Side chains at the interface of a minibinder and an oxidoreductase

The surface covered by the binder was made mostly of loops, with a few helical residues, and it mixed aromatic and aliphatic side chains with polar groups available for hydrogen bonds. It belonged to an NADP-dependent oxidoreductase domain-containing protein from Boreoeutheria. The binder was a 94-residue miniprotein that met it mainly through its first strand and first helix. All structures and outcomes described here were computed, not measured.

Target sequence: MDSKSQKVKLNDGHFIPVLGFGTYAPPEAAKREALEITKFAIEVGFRHVDCAHVYQNEEQVGQAIRSKIADGTVKREDIFYTSKLWLTSLRPELVRPALEKSLKNLQLDYVDLYIIHIPVALKPGEELFPKDENGKLIFDSVDLCLTWEALEKCKDAGLTKSIGVSNFNHKQLEKILNKPGLQ

Starting binder sequence: GGLVGLIYEMWFYADLTDEQLLQFVEHIVKNALRGDAETFRVVKRRKVSPNRLDMYFRADGRNYVAVIRRDPDDPNQVRLRVYRLSDDVDLENV

Computed backbone of the complex, before any changes:
Amino acid sequence: MDSKSQKVKLNDGHFIPVLGFGTYAPPEAAKREALEITKFAIEVGFRHVDCAHVYQNEEQVGQAIRSKIADGTVKREDIFYTSKLWLTSLRPELVRPALEKSLKNLQLDYVDLYIIHIPVALKPGEELFPKDENGKLIFDSVDLCLTWEALEKCKDAGLTKSIGVSNFNHKQLEKILNKPGLQ
Amino acid sequence: GGLVGLIYEMWFYADLTDEQLLQFVEHIVKNALRGDAETFRVVKRRKVSPNRLDMYFRADGRNYVAVIRRDPDDPNQVRLRVYRLSDDVDLENV
């Protein structure tokens, strides 16, 4: 019972491993060390790799995962990999391209969990925090129910095994769960 | 004084100046408390220390403070906590 309380059951019946490793690091160290730190974490037994587009290290993290598969330490199915949809890709038509970009950087065929990072939309584009001429952030207006529908399609297409949200409160979750047509 | 309780907490990455971070948090709390933001107003922004910003605001006739902390070892790691304040707190003079 006590060890089972450390598992998180997803709404589709999947479980997340308790031993997880987050890949975020300070910017000056992030890419340089992500490869070696991730390889070390897998070597010592971590099986949940918790990453995100905004950390800008998925290429290095993917290389680490593939290296530990190639040397026999783990199989792909032993690794639970999480990525997070960034705020500039919340428009429904941008969701699948964003996931495909993460998969290309990782050089993996699927992620185990793909989640909305924060329920606030920013202007689409290549900048992670888009700003106007005065240095002010440029927000976008997006119906997150439509974003969620796009995530469901990514799951149906096999690009992610599970989908979820992060940093939602109860009211925001209710809006997504109760939207007409979501069943 | 006048703190009623914590109503919202999150951690996030943000490579932003203090002004941009305050703008970002304003948008977060609008979405978290009220999707439409009909009765949302920021009353005061206060830099408490190099790694702490407080943003006092009213929403739906109630008083709140968003306490924004940067991790001192990694200033792009940010913790947001939103507290409900008592109705008689004078937000203009905090």

Each variant was made from the best design so far, called the parent, and was compared with it. Edits always refer to binder residues.

The edit M10I, in the first strand, was predicted to weaken binding. The binder's Met10 had rested against Ile118 and Asn167 of the target, whereas isoleucine reached only Asn167. Methionine is long and flexible, and the shorter, branched replacement probably could not span the same gap. The parent was kept.

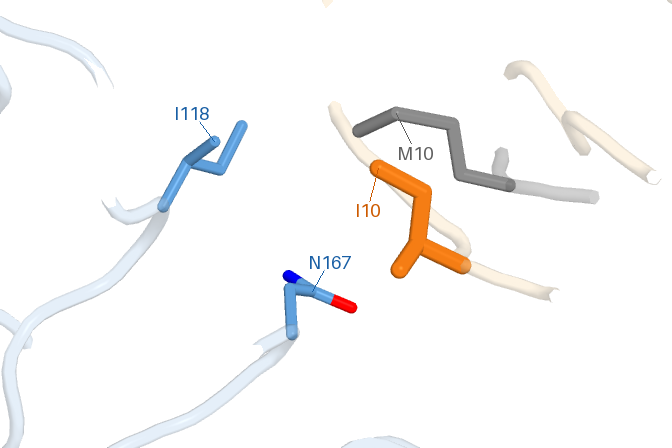
M10I is shown with the old side chain in gray, the new one in orange, and target residues Ile118 and Asn167 in blue. These views use one predicted model apiece and draw its polar contacts as dashes; the text counts only contacts that most of the models share.

With N31D, in the first helix, the rank was essentially unchanged. The binder's Asn31 had hydrogen bonded to the backbone of target Pro119 and, through its own backbone, to target Gln172. Aspartate, similar in size but lacking a side-chain donor, gave up the Pro119 bond and bonded to Gln172 with its side chain. One polar arrangement seemed to stand in for another, and the edit was not kept.

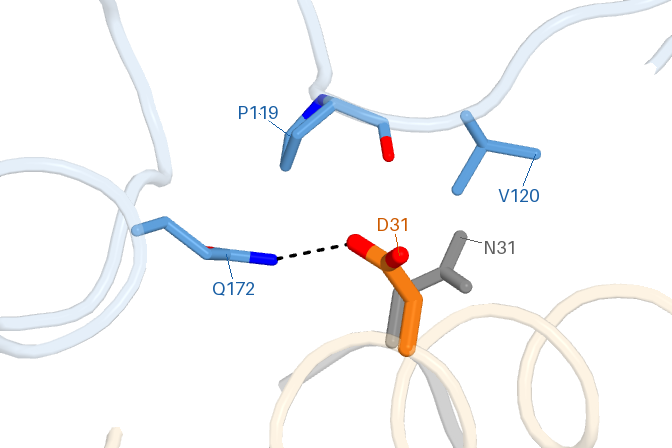
N31D is shown with target Pro119, Val120 and Gln172.

A variant combining L16Y and Q23V ranked far lower than the parent. In the binder, loop residue Leu16 had lain against target Phe129 and Leu137. Gln23, in the first helix, had contacted target Lys136, Leu137 and Phe139 and hydrogen bonded to the Leu137 backbone. The variant could not be placed reliably on the target, so its contacts were unknown. Tyrosine may have crowded the site, and valine has no side-chain hydrogen bond to offer, but neither edit could be blamed alone. Both were discarded.

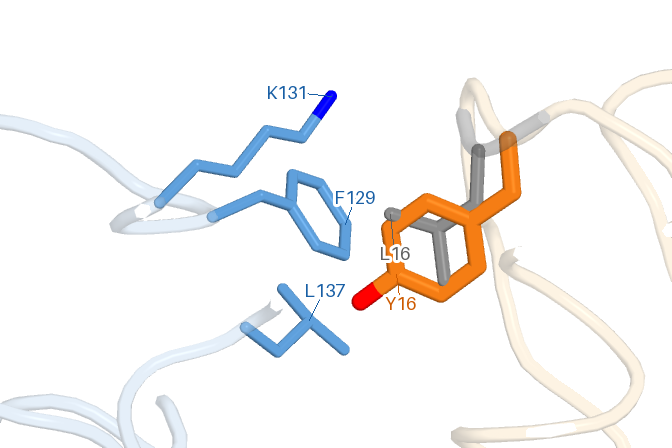
L16Y is shown with target Phe129, Lys131 and Leu137.

D74E made little difference to predicted binding. The binder's loop residue Asp74 had hydrogen bonded to target Tyr24 and leaned against both Tyr24 and Pro26. Glutamate, one carbon longer, only grazed Tyr24. The original contacts therefore appeared to contribute little, and the parent stayed.

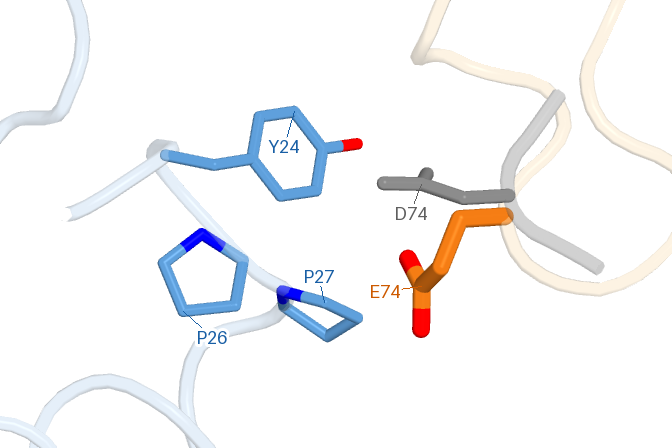
D74E is shown with target Tyr24, Pro26 and Pro27.

H27R, in the first helix, was predicted to strengthen binding. Both histidine and arginine lay against target Val120 and Phe139, so a change of partners did not explain the gain. Arginine's long chain may have covered these nonpolar groups better, and its positive charge may have suited the nearby target Asp140, although no steady bond to it appeared here. This variant became the parent.

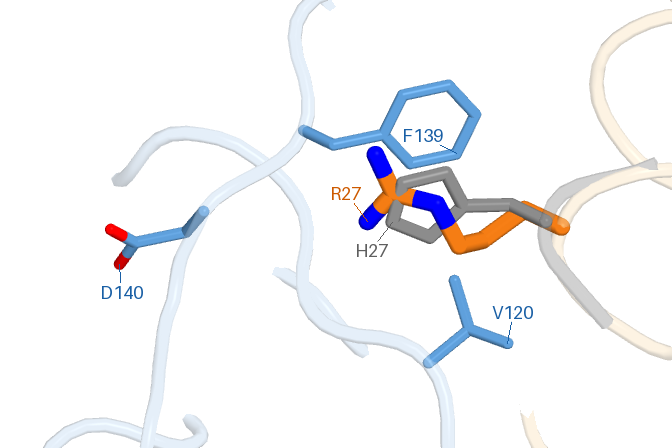
H27R is shown with target Val120, Phe139 and Asp140.

Together, Y13P and N31S lowered the rank. The binder's Tyr13, in the first strand, had contacted target Tyr24, Val54 and Phe129. Proline kept the first two but exchanged Phe129 for Tyr55, and the binder's Met10 lost touch with target Ile118. Ser31 preserved asparagine's hydrogen bonds and added a side-chain bond to target Gln172. Suspicion thus fell on proline, which removes an aromatic ring and can distort a strand, though it was not tested alone. Neither edit was retained.

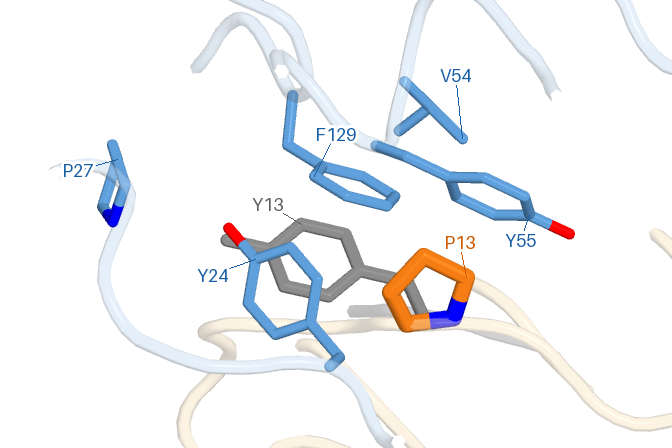
Y13P is shown with target Tyr24, Pro27, Val54, Tyr55 and Phe129.

The pair N31L and Q77F was predicted to weaken binding greatly. Leucine at binder position 31 touched target Val120 but lost the hydrogen bonds to Pro119 and Gln172. In the fifth strand, phenylalanine met target Tyr24, as Gln77 had. Elsewhere, the binder's Ala14 reached target Phe129 and its Arg27 bonded to the backbone of target Asp140, without rescuing the variant. Removing the polar group at position 31 was a plausible cause, but the bulk of Phe77 could also have mattered. The parent was unchanged.

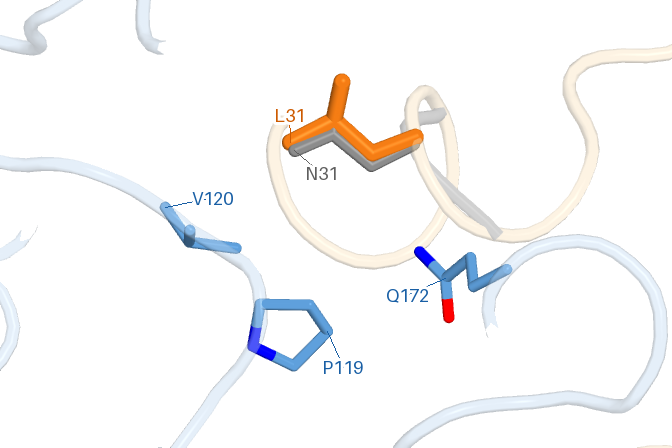
N31L is shown with target Pro119, Val120 and Gln172.

F12Y with G35R ranked much lower. At binder position 12, in the first strand, tyrosine sat against target Ile118 just as phenylalanine had. The binder's loop residue Gly35 had brushed target Lys171, while arginine found no lasting partner. These small differences did not account for so large a drop. A hydroxyl in nonpolar surroundings, or the loss of glycine's backbone freedom, might have been responsible. Both edits were dropped.

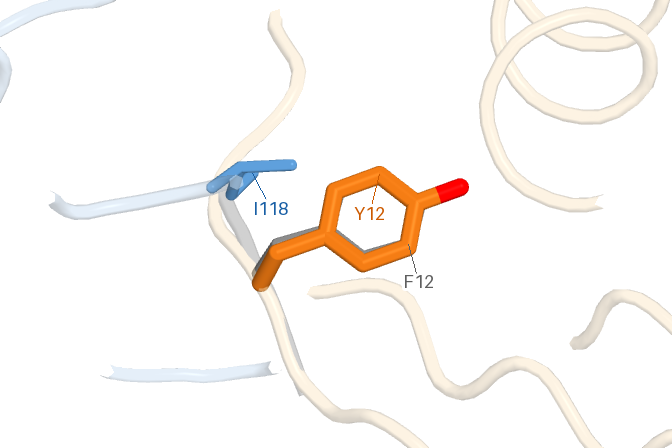
F12Y is shown with target Ile118.

D15P with Q77L ranked higher. The binder's loop residue Asp15 had scarcely reached target Phe129, whereas proline settled against it. Leu77 kept glutamine's contact with target Tyr24, and the binder's Ile28 gained a contact with target Ile118. Each edit put a nonpolar side chain beside an aromatic ring, and proline may also have stiffened the loop, but their contributions could not be separated. Both were carried forward with Arg27 in the new parent.

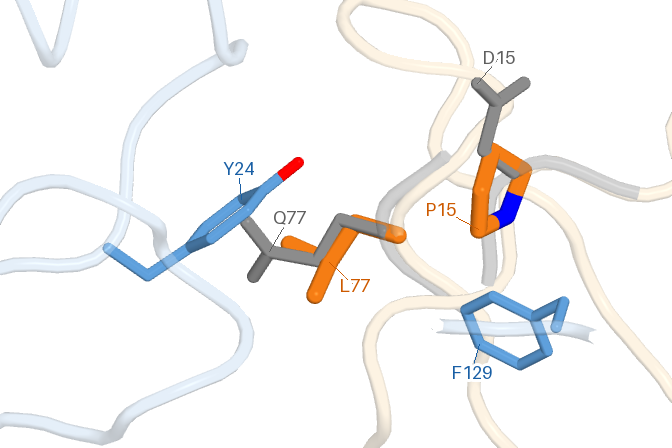
Q77L and D15P are shown with target Tyr24 and Phe129.

Predicted binding weakened with A32I, in the first helix. The binder's backbone hydrogen bond from this position to target Asn169 survived, isoleucine added side-chain contact with Asn169, and the binder's Tyr8 came against target Asn167. Added contact was therefore no guarantee of improvement. A bulky, branched group may have fitted poorly beside a polar residue, and alanine is also the better helix former. Alanine stayed.

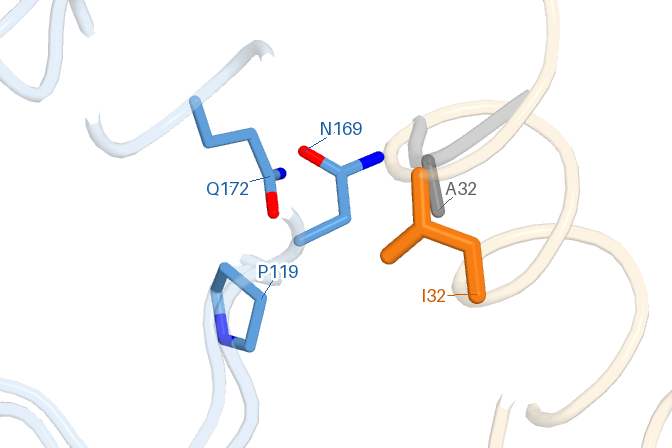
A32I is shown with target Pro119, Asn169 and Gln172.

Y8Q, in the first strand, left the rank about where it was. Glutamine hydrogen bonded to the backbone of target Asn167, as tyrosine had. This suggested that the aromatic ring was dispensable when another polar side chain could reach the same partner. The edit was not adopted.

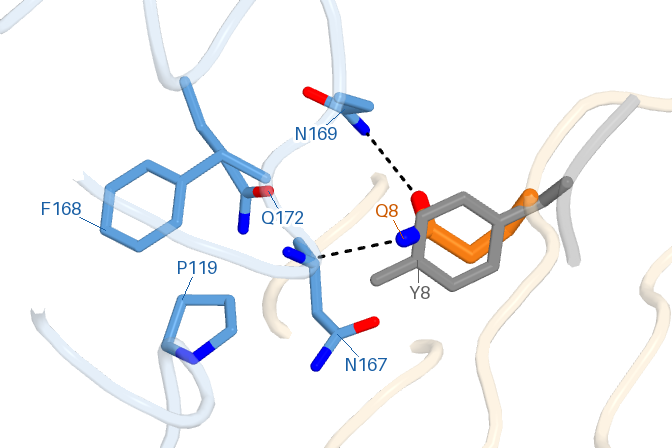
Y8Q is shown with target Pro119, Asn167, Phe168, Asn169 and Gln172.

N31R was predicted to weaken binding sharply. In this parent, the binder's Asn31 hydrogen bonded to the backbone of target Pro119. Arginine instead extended to the backbone of target Val142 and lay against Leu144, while the binder's Arg27 bonded to the backbone of target Asp140. Since aspartate had given up the Pro119 bond at no evident cost, the likelier problem was arginine's length or positive charge in a site suited to a short polar residue. Asparagine was retained.

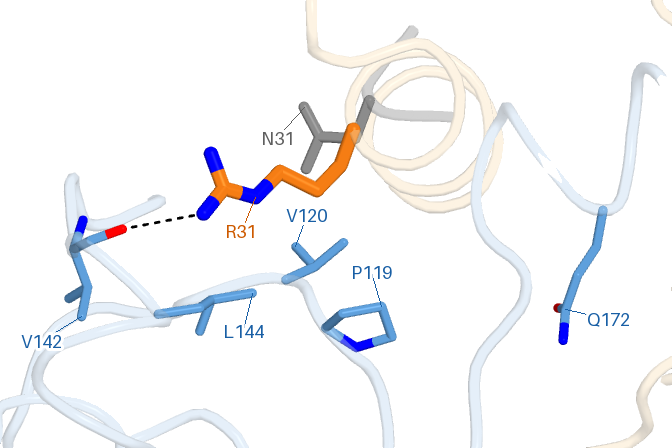
N31R is shown with target Pro119, Val120, Val142, Leu144 and Gln172.

The variant carrying I28R, in the first helix, ranked lower. The binder's Ile28 had nestled against target Ile118 and Val120, and arginine traded Ile118 for Pro119. The binder's Phe24 gained contact with Val120, while its Arg27 left Val120 and bonded to the backbone of target Asp140. A charge on this hydrophobic patch probably disturbed the neighboring side chains as well as losing a good nonpolar contact. The parent stood.

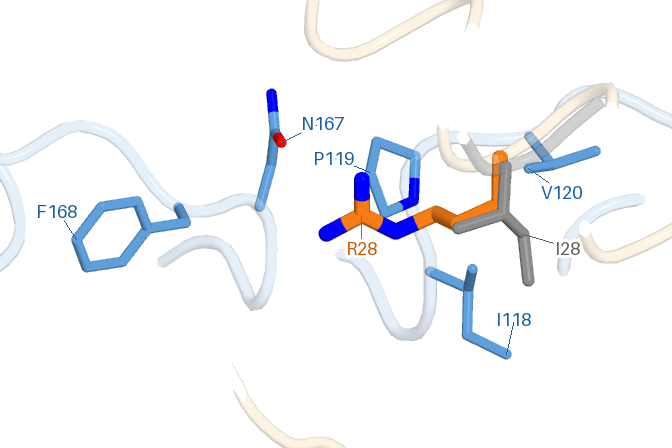
I28R is shown with target Ile118, Pro119, Val120, Asn167 and Phe168.

S86R had no clear effect on predicted binding. Neither serine nor arginine made persistent contact with the target from this binder loop, which was consistent with a position outside the interface. The edit was set aside.

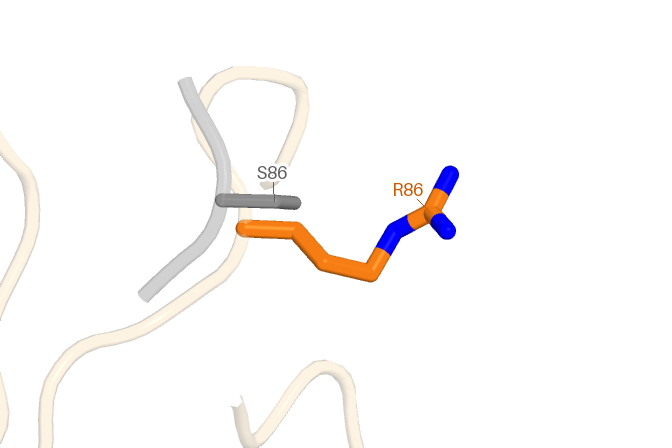
S86R is shown with no target residue close enough to be drawn.

With D74H, the variant ranked about level with the parent. Histidine kept aspartate's contact with target Pro26 but lost both the contact and the hydrogen bond with Tyr24, and the binder's Tyr13 slipped off target Phe129. As with glutamate, the bond to Tyr24 seemed expendable. Aspartate remained.

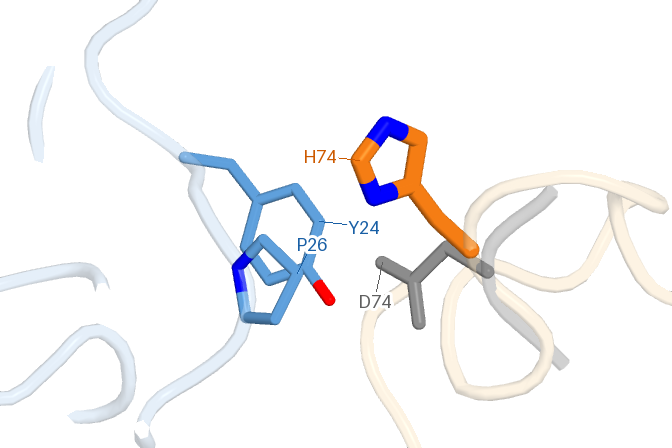
D74H is shown with target Tyr24 and Pro26.

W11D, in the first strand, also left predicted binding much the same. The binder's Trp11 had only skimmed target Asn167, and aspartate had no regular partner. Meanwhile, the binder's Ala14 gained contact with target Phe129 and its Ile28 lost Ile118. Even this drastic change of chemistry was tolerated, probably because the side chain took little part in the interface. It was not carried forward.

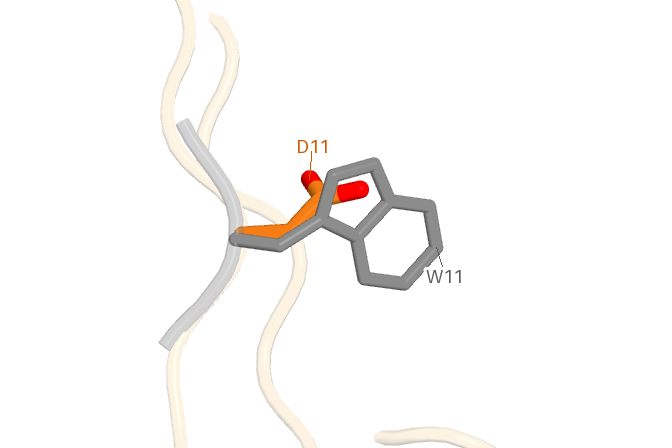
W11D is shown with no target residue near enough to be drawn.

The best design overall carried H27R, D15P and Q77L. It ranked far higher than the starting design, and its interface was predicted with confidence.

Final binder sequence: GGLVGLIYEMWFYAPLTDEQLLQFVERIVKNALRGDAETFRVVKRRKVSPNRLDMYFRADGRNYVAVIRRDPDDPNLVRLRVYRLSDDVDLENV

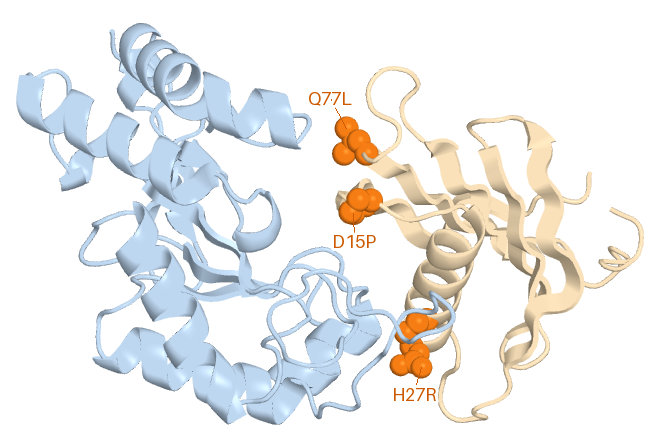
The whole final complex is shown with the target in pale blue, the binder in pale orange, and the side chains that differ from the start as orange spheres.

Overall, the predictions favored nonpolar cover for the target's Ile118 and Val120, supplied by the binder's Met10, Phe12, Phe24 and Ile28, with Arg27 lying across target Val120 and Phe139. Single edits supported a long, flexible side chain at binder position 10, an uncharged hydrophobic one at 28, and arginine over histidine at 27. Around the target's Tyr24, Phe129 and Leu137, the favored design used Tyr13, Pro15, Leu16 and Leu77, although these were only ever changed in pairs of edits. The binder's Gln20 and Gln23 hydrogen bonded to the target backbone at Gly135 and Leu137, but their individual worth was not established.

Near the target's Pro119, Asn169 and Gln172, the predictions favored a short polar residue at binder position 31 and a small one at 32. Binder positions 8, 11, 74 and 86 tolerated the replacements tried. The changes to avoid were arginine at 28 or 31 and isoleucine at 10 or 32, along with the pairs L16Y and Q23V, Y13P and N31S, N31L and Q77F, and F12Y and G35R.